A proline, its ring set in a helix among leucines and an arginine, was the most distinctive residue of the site studied here. The target was a DUF4154 domain-containing protein from Acinetobacter, possibly a single domain of it, and the binder was a nanobody.

Target sequence: MKTLIKRLMLLCSFGWLSVTSHAISTHDLYITTLSILSYAKWDSNTSSRPILCVVDNPAIAQQFRQTIQQNKYNYQVSALSFEQLSRATCQAVFFSTLSAQEEQNAINNILKPPVLTFSSKNKQCEIGSAFCLYQHKQLTAFKVNLDSLGQSKVHVDPRVLLLAKTSER

Starting nanobody: QVQLVEYGGGSVQAGGYLRLSCVASGSIGSLYYAGWYRQAPGKERELVASIESDGTIDYADSVKGRFTISRDNAKNTVYLQMNSLKPEDTAVYYCAAIFKRRYAELYWGQGTQVTVSS

This is the structural model for those sequences.
């Protein structure tokens, strides 16, 4: 009788489909960023959980922590001010408040490769961060700046571009 | 604008061979990445073989030793030589490429059918 009740409760979890259908379509900013990071190949010197530094946005840092925990990604999150970035150890850096030129200046003058860079503000992706995330037709999409990716000294498996789908192209 | 077109698909018997080509045209830069992907009915698209601008080549385990990717930069063409074909290789084969431009974008061909009968 108790085992049958447990199996009926698992069948009743079908009722969650209507609630989850409202949330199912989110390839959100955080999942997309962490999925891109799963294609990165860090140097053999990386011995522990890589650090994702989030610059000047504690709310985004907290969302990354929740997403990492919920999906069991192997990353730590460090919330930093821009001024703290020069003293930090980061395998990845997430920008959300800087202009493309300010991102490029940080890459050239402050960050210590190997370090992979992401932006949710820099939509043109011609300078600045290596991966530039934006919304397209209710999905998170991204562009890749190959020069900045080269500067990062991080190899990213090109299959990551399968995550960059748009509904048409 | 960039266009990719696949050639060389068709039907063969198991143990046969095919050579696919992917020809790029339009205002293209230098090739950063090219890959062959395949999708069988009801399956997800999977990598078959890829070649990067630095010469790094990768193969799916299921095709290693049977398939060979190569490129001819003068013709803007990427090849997939498929030897010892099996019925499991039956799929639509897609070319994908990334060119070095202001930013990277992935381009896809329309696909070519490969059918391997037992």
């Amino acid at each position: 009788m108790k085992t049958l009740i447990k199996r009926l409760m698992l069948l009743c979890s079908f009722g969650w489909l209507s609630v989850t259908s409202h949330a199912i379509s989110t390839h959100d900013l955080y999942i997309t960023t962490l999925s891109i990071l799963s294609y990165a190949k860090w140097d053999s010197n990386t011995s522990s959980r890589p650090i994702l530094c989030v610059v000047d946005n504690p709310a985004i840092a907290q969302q990354f922590r929740q997403t990492i925990q919920q999906n069991k990604y192997n990353y730590q999150v460090s919330a930093l001010s821009f001024e703290q970035l020069s003293r930090a150890t980061c395998q990845a850096v997430f920008f959300s408040t800087l202009s493309a030129q300010e991102e490029q200046n940080a890459i050239n003058n402050i960050l210590k490769p190997p370090v992979l860079t992401f932006s949710s503000k820099n939509k043109q992706c011609e300078i600045g961060s290596a991966f530039c995330l934006y919304q397209h037709k209710q999905l998170t999409a991204f562009k890749v700046n190959l020069d900045s990716l080269g500067q990062s000294k991080v190899h990213v498996d090109p299959r990551v571009l399968l995550l960059a789908k748009t509904s048409e192209r | 604008q960039v266009q990719l077109v696949e050639y060389g698909g068709g039907s063969v018997q198991a143990g046969g061979y095919l050579r696919l080509s992917c020809v790029a045209s339009g205002s293209i830069g230098s090739l950063y990445y090219a890959g062959w992907y395949r999708q069988a009915p009801g399956k997800e698209r999977e990598l078959v073989a890829s070649i990067e601008s630095d010469g790094t080549i990768d193969y799916a385990d299921s095709v290693k030793g049977r398939f060979t990717i190569s490129r001819d930069n003068a013709k803007n063409t990427v090849y997939l030589q498929m030897n010892s074909l099996k019925p499991e290789d039956t799929a639509v084969y897609y070319c994908a490429a990334i060119f070095k431009r202001r930013y990277a974008e992935l381009y896809w061909g329309q696909g070519t059918q490969v059918t391997v009968s037992s």

All structures and binding outcomes were computed, and none was measured. Residues were numbered sequentially along each chain, without an antibody numbering scheme.

In the starting model, the binder's Tyr33 and Glu52 rested on that proline, Pro158, while its Leu47 and Asp58 met the target's Arg159. Other binder residues covered the target's Leu146, Leu161 and Leu162, and the CDR3 loop reached its Glu126, Lys143, Val144 and Asp147. Each step made one swap in the template, meaning the best design so far.

## Step 1: Leucine at 103

Against the starting template, leucine in place of Tyr103 in CDR3 was predicted to leave the nanobody a far better binder. The tyrosine had lain against the target's Lys143, whereas the leucine settled on Cys125 and Asn145. The target's Asp147 exchanged its salt bridge to Lys100 for one to the binder's Arg102, which also formed a backbone hydrogen bond with the target's Leu146. The compact, nonpolar side chain apparently let the loop seat more closely. This design became the template.

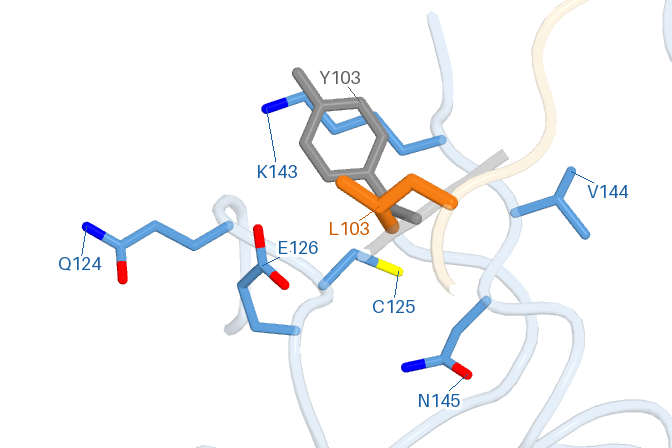
Leucine (orange) in place of Tyr103 (gray), with target residues in blue, including Cys125, Lys143 and Asn145. Each close-up shows one of several predicted models, with close polar atoms joined by dashes; a bond that most other predictions lack is treated as absent in the text.

## Step 2: Arginine at 56

Introducing arginine in place of Thr56 in CDR2 raised the predicted affinity. The threonine had made no lasting contact, but the arginine lay against the target's His155 and hydrogen-bonded to it. Its length and polar tip probably suited a ring that offers both a flat face and hydrogen-bonding nitrogens. The swap was carried forward.

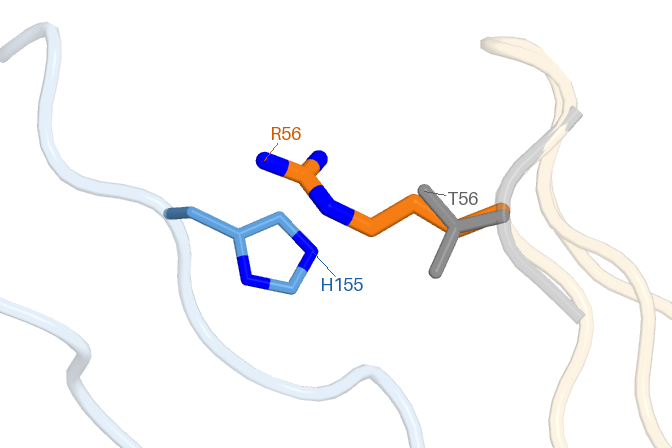
Arginine in place of Thr56, with the target's His155.

## Step 3: Tryptophan at 32

Tryptophan in place of Tyr32 in CDR1 greatly weakened modelled binding. The larger ring kept the tyrosine's contacts with the target's Leu146 and Pro158 and added Leu149. Several other binder residues gained contacts, but Leu47 left the target's Arg159 and Ala104 left its Leu161. The bulk may have disturbed the surrounding fit, though the contacts did not clearly explain so large a loss. The template kept tyrosine.

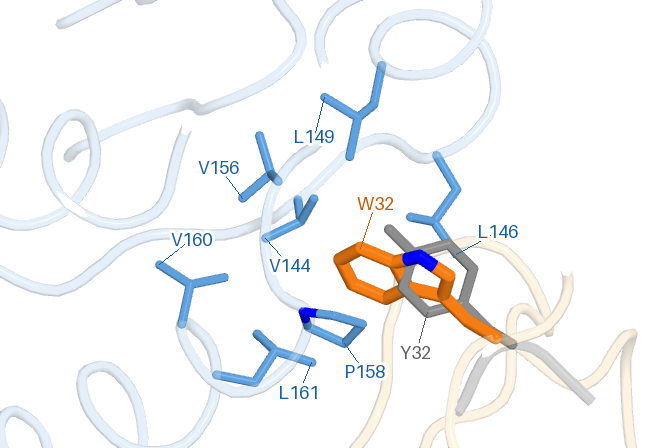
Tryptophan in place of Tyr32, with the old binder laid onto the new pose, near the target's Leu146, Leu149 and Pro158.

## Step 4: Methionine at 106

With methionine in place of Leu106 in CDR3, predicted binding improved. Both side chains sat on the target's Leu161 and Leu162, and the only other difference was that the binder's Trp108 lost touch with Leu162. The contacts therefore did not account for the gain, although a flexible, unbranched chain may fit the leucines more comfortably. Methionine joined the template.

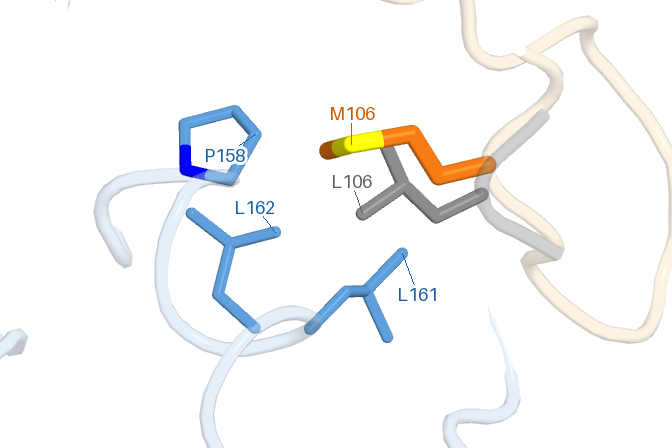
Methionine in place of Leu106, with the target's Pro158, Leu161 and Leu162.

## Step 5: Phenylalanine at 33

In terms of computed binding, phenylalanine in place of Tyr33 in CDR1 was a large setback from the template. The ring stayed on the target's Pro158 and also touched Arg159, but the binder shifted and its Ala104 stopped resting on the target's Val144. Only a hydroxyl had been removed, which suggested that it helped position the binder, although no hydrogen bond from it to the target was evident. The swap was dropped.

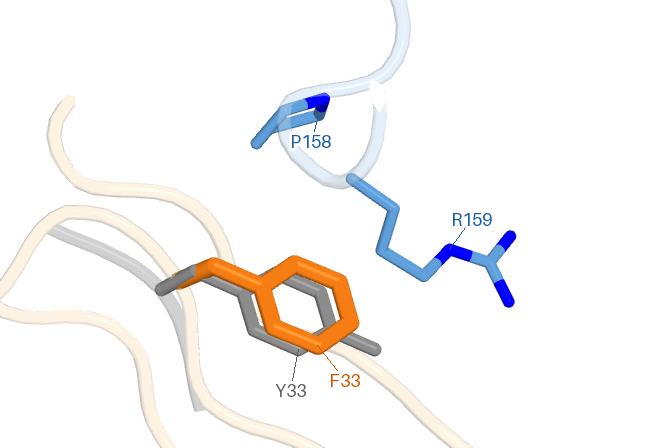
Phenylalanine in place of Tyr33, with the old binder laid onto the new pose, beside the target's Pro158 and Arg159.

## Step 6: Tryptophan at 102

Putting tryptophan in place of Arg102 in CDR3 was expected to make binding much weaker. The arginine had lain along the target's Glu126, hydrogen-bonded to the backbones of Glu126 and Leu146, and paired with Asp147. Tryptophan merely rested on Cys125 and Glu126, while the binder's Leu103 moved from Cys125 to Lys143. A neutral ring seemed a poor substitute for a positive charge between acidic residues, and the template kept arginine.

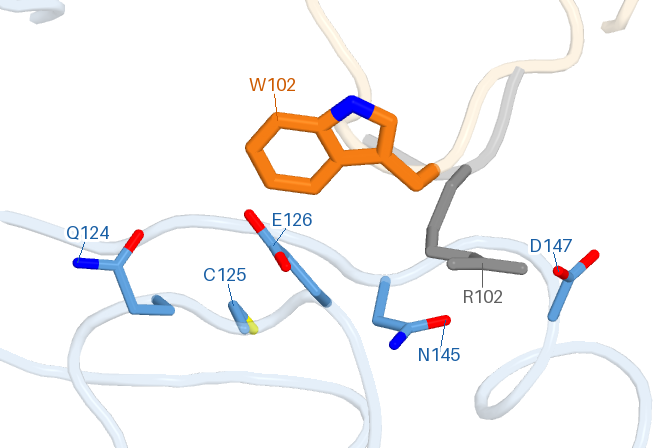
Tryptophan in place of Arg102, with the target's Cys125, Glu126 and Asp147.

## Step 7: Glycine at 103

Compared with the template, glycine in place of Leu103 was predicted to give a far poorer binder. The contact with the target's Cys125 vanished, and nothing replaced it. The binder's Arg102 lost its bonds to Leu146 and Asp147, and its Ala104 lost a backbone hydrogen bond to Val144. Removing the side chain probably loosened this whole stretch of CDR3. Leucine was retained.

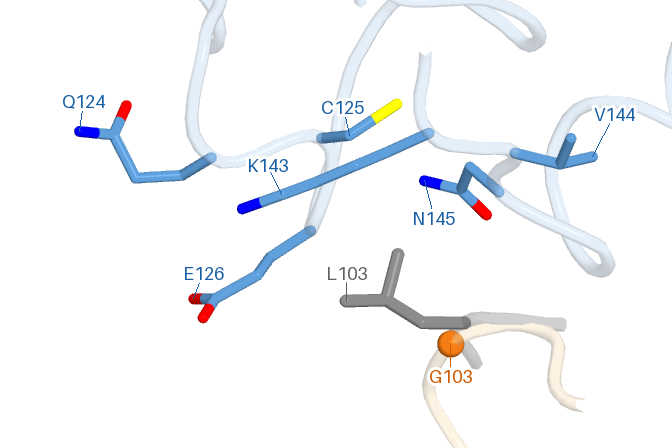
Glycine in place of Leu103, near the target's Cys125, Val144 and Asn145.

## Step 8: Arginine at 103

Introducing arginine in place of Leu103 sharply lowered the modelled affinity. Like leucine, it touched the target's Cys125, but it brought a positive charge close to Lys143, and the salt bridge from the binder's Arg102 to Asp147 broke. Repulsion plausibly contributed, and reaching the cysteine was evidently not enough. The template was unchanged.

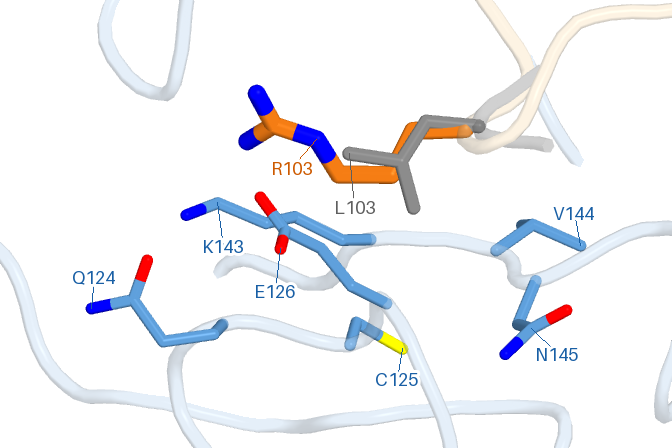
Arginine in place of Leu103, near the target's Cys125 and Lys143.

## Step 9: Tryptophan at 52

Tryptophan in place of Glu52 in CDR2 severely weakened predicted binding. In the template, the glutamate touched the target's Pro158 and His155 and hydrogen-bonded to the histidine; tryptophan kept only the proline. The binder's Tyr37 and Met106 gained contacts with Arg159 and Pro158 respectively, but its Arg102 parted from Asp147. The extra nonpolar surface apparently could not replace the polar interactions, and glutamate stayed.

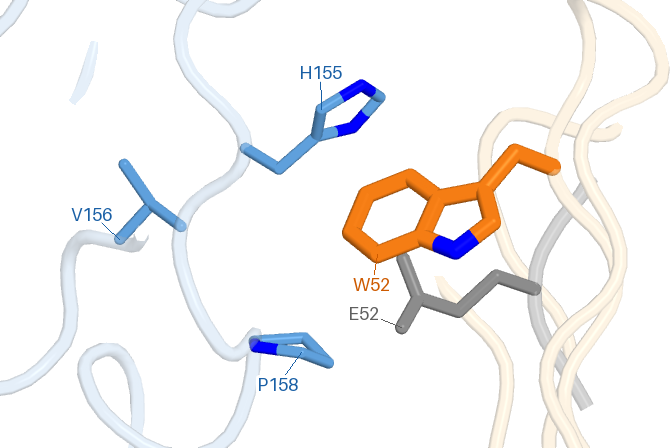
Tryptophan in place of Glu52, with the target's His155 and Pro158.

## Step 10: Phenylalanine at 103

With phenylalanine in place of Leu103, computed binding suffered heavily. The ring left the target's Cys125 and only grazed Val144, and the binder's Arg102 again lost Asp147. Together with the original tyrosine, this suggested that a rigid aromatic ring was the wrong shape here, however hydrophobic. The swap was not kept.

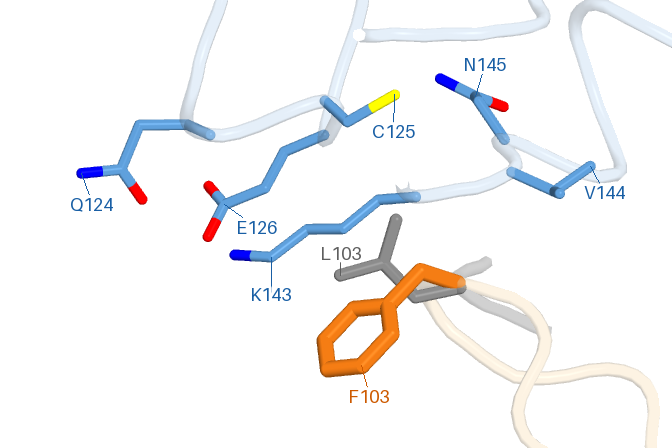
Phenylalanine in place of Leu103, near the target's Cys125 and Val144.

## Step 11: Glutamine at 103

For predicted binding, glutamine in place of Leu103 fell far behind the template. It traded the contact with the target's Cys125 for a hydrogen bond to the backbone of Gln124, and the Arg102 salt bridge was lost. Of the residues tried at 103, only leucine had supported that bridge, so its shape and nonpolar character probably helped hold the neighbouring arginine in position. Leucine remained.

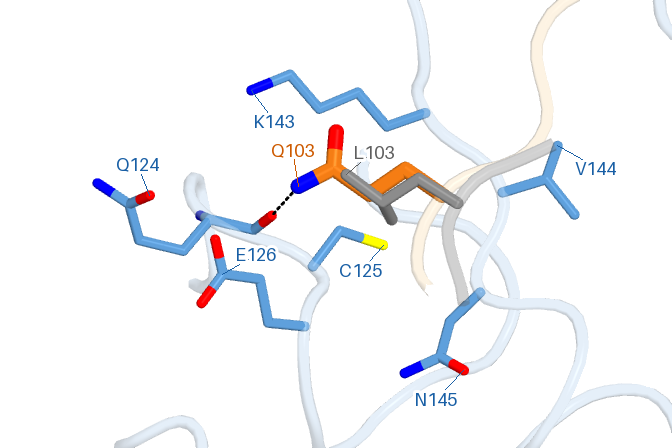
Glutamine in place of Leu103, near the target's Gln124 and Cys125.

## Step 12: Leucine at 33

Adding leucine in place of Tyr33 was expected to make binding far weaker. It still met the target's Pro158 and also reached Leu162, but the binder changed position. Its Glu52 lost the hydrogen bond to His155, and its Met106 left Leu161. Since phenylalanine had also displaced the binder, the complete tyrosine side chain seemed to matter beyond simply covering the proline. The template kept it.

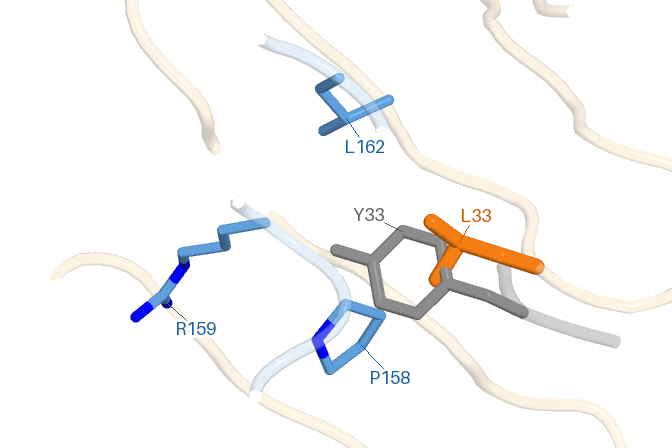
Leucine in place of Tyr33, with the target's Pro158, Arg159 and Leu162.

## Step 13: Serine at 56

Against the template, serine in place of Arg56 was predicted to leave a much poorer binder. The complex could not be modelled reliably, so no new contacts could be assigned. Serine was presumably too short to hold the target's His155 as arginine had, but this remained conjecture, since the similarly short threonine had allowed a complex. The swap was discarded.

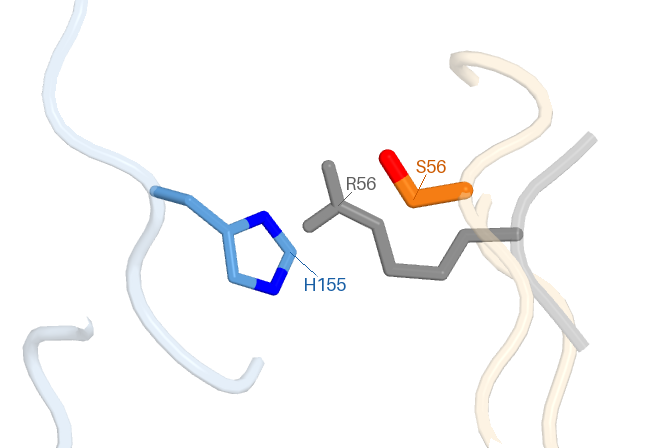
Serine in place of Arg56, with the target's His155.

## Step 14: Tyrosine at 56

Introducing tyrosine in place of Arg56 greatly lowered the computed affinity. The ring lay on the target's His155 without the hydrogen bond, and the binder shifted. Its Asp58 gained a salt bridge to the target's Lys41 and its Leu103 met Leu146, but its Arg102 lost the packing on Glu126 and the bonds to Leu146 and Asp147. Touching the histidine thus seemed insufficient without arginine's reach and hydrogen bonding. Arginine stayed.

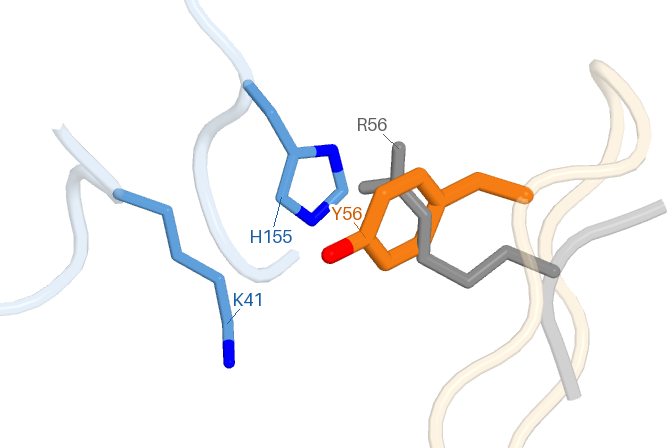
Tyrosine in place of Arg56, with the target's Lys41 and His155.

## Step 15: Glutamine at 105

Glutamine in place of Glu105 in CDR3 had essentially no effect on predicted binding. Either residue only brushed the target's Leu161, and the binder's Trp108 regained its contact with Leu162 without evident benefit. The charge at this peripheral position appeared to matter little, and the template kept glutamate.

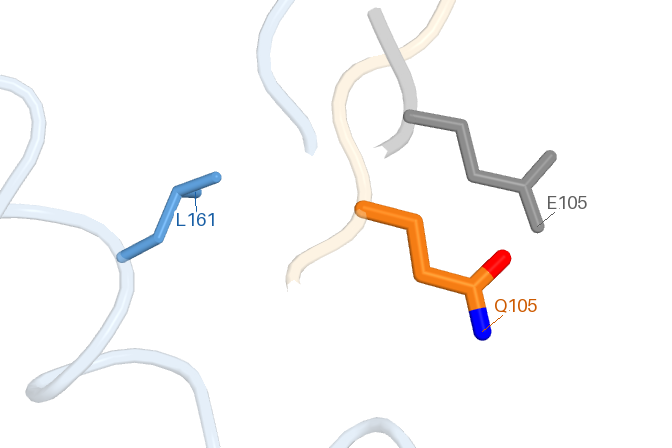
Glutamine in place of Glu105, with the target's Leu161.

## Step 16: Serine at 102

With serine in place of Arg102, modelled binding suffered badly. Serine kept none of the arginine's contacts with the target's Glu126, Leu146 and Asp147. The binder shifted, bringing its Tyr32 onto Leu161 and moving its Leu103 from Cys125 to Leu146. Its Leu47 left Arg159, and its Ala104 lost the hydrogen bond to Val144. As with tryptophan, losing the long, charged side chain probably removed an anchor for CDR3. The swap was rejected.

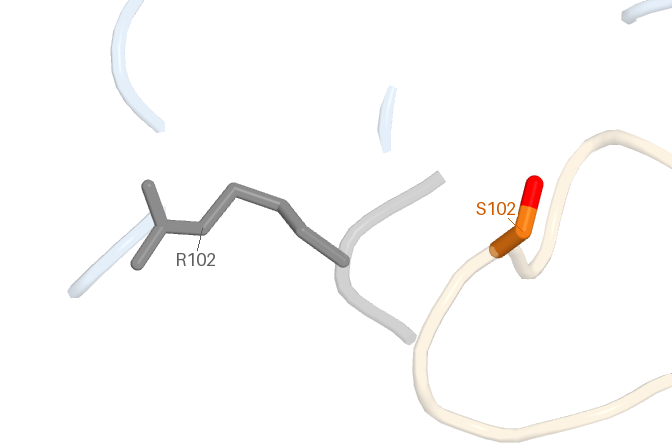
Serine in place of Arg102, with the old binder laid onto the new pose and no target residue near enough to be drawn.

## What the predictions favored

The best design was the template from step 4, carrying Arg56, Leu103 and Met106. Its interface was modelled with confidence, and it was predicted to bind far better than the starting nanobody.

Final nanobody: QVQLVEYGGGSVQAGGYLRLSCVASGSIGSLYYAGWYRQAPGKERELVASIESDGRIDYADSVKGRFTISRDNAKNTVYLQMNSLKPEDTAVYYCAAIFKRRLAEMYWGQGTQVTVSS

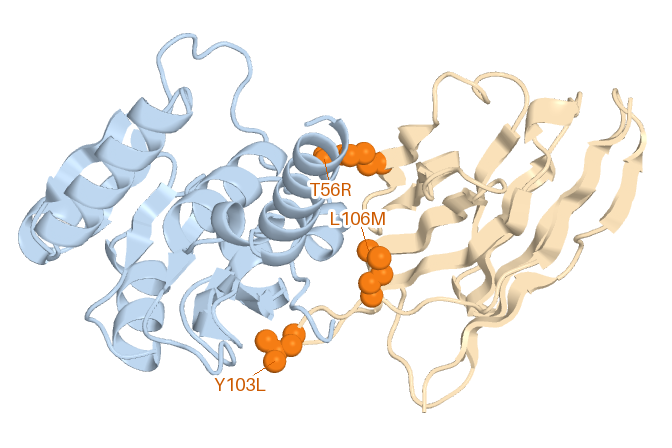
The whole final complex, with the target pale blue, the binder pale orange and the side chains that differ from the start as orange spheres.

The predictions favored a nonpolar centre held by polar contacts on either side. In the centre, the binder's Tyr32 and Tyr33 covered the target's Leu146 and Pro158, and a flexible methionine at 106 suited Leu161 and Leu162, with support from the binder's Tyr37 and Ile98. On one side, the target's His155 favored hydrogen-bonding partners, glutamate at 52 and arginine at 56. On the other, its Glu126 and Asp147 favored arginine at 102, followed by a compact leucine at 103 against Cys125 and by Ala104 bonded to the backbone of Val144.

The models argued against tryptophan at 32, 52 or 102, phenylalanine or leucine at 33, short or aromatic residues at 56, and serine at 102. At 103 they disfavored glycine, aromatic rings, a polar amide and a positive charge near the target's Lys143. Above all, they disfavored new contacts that came at the cost of the salt bridge between the binder's Arg102 and the target's Asp147.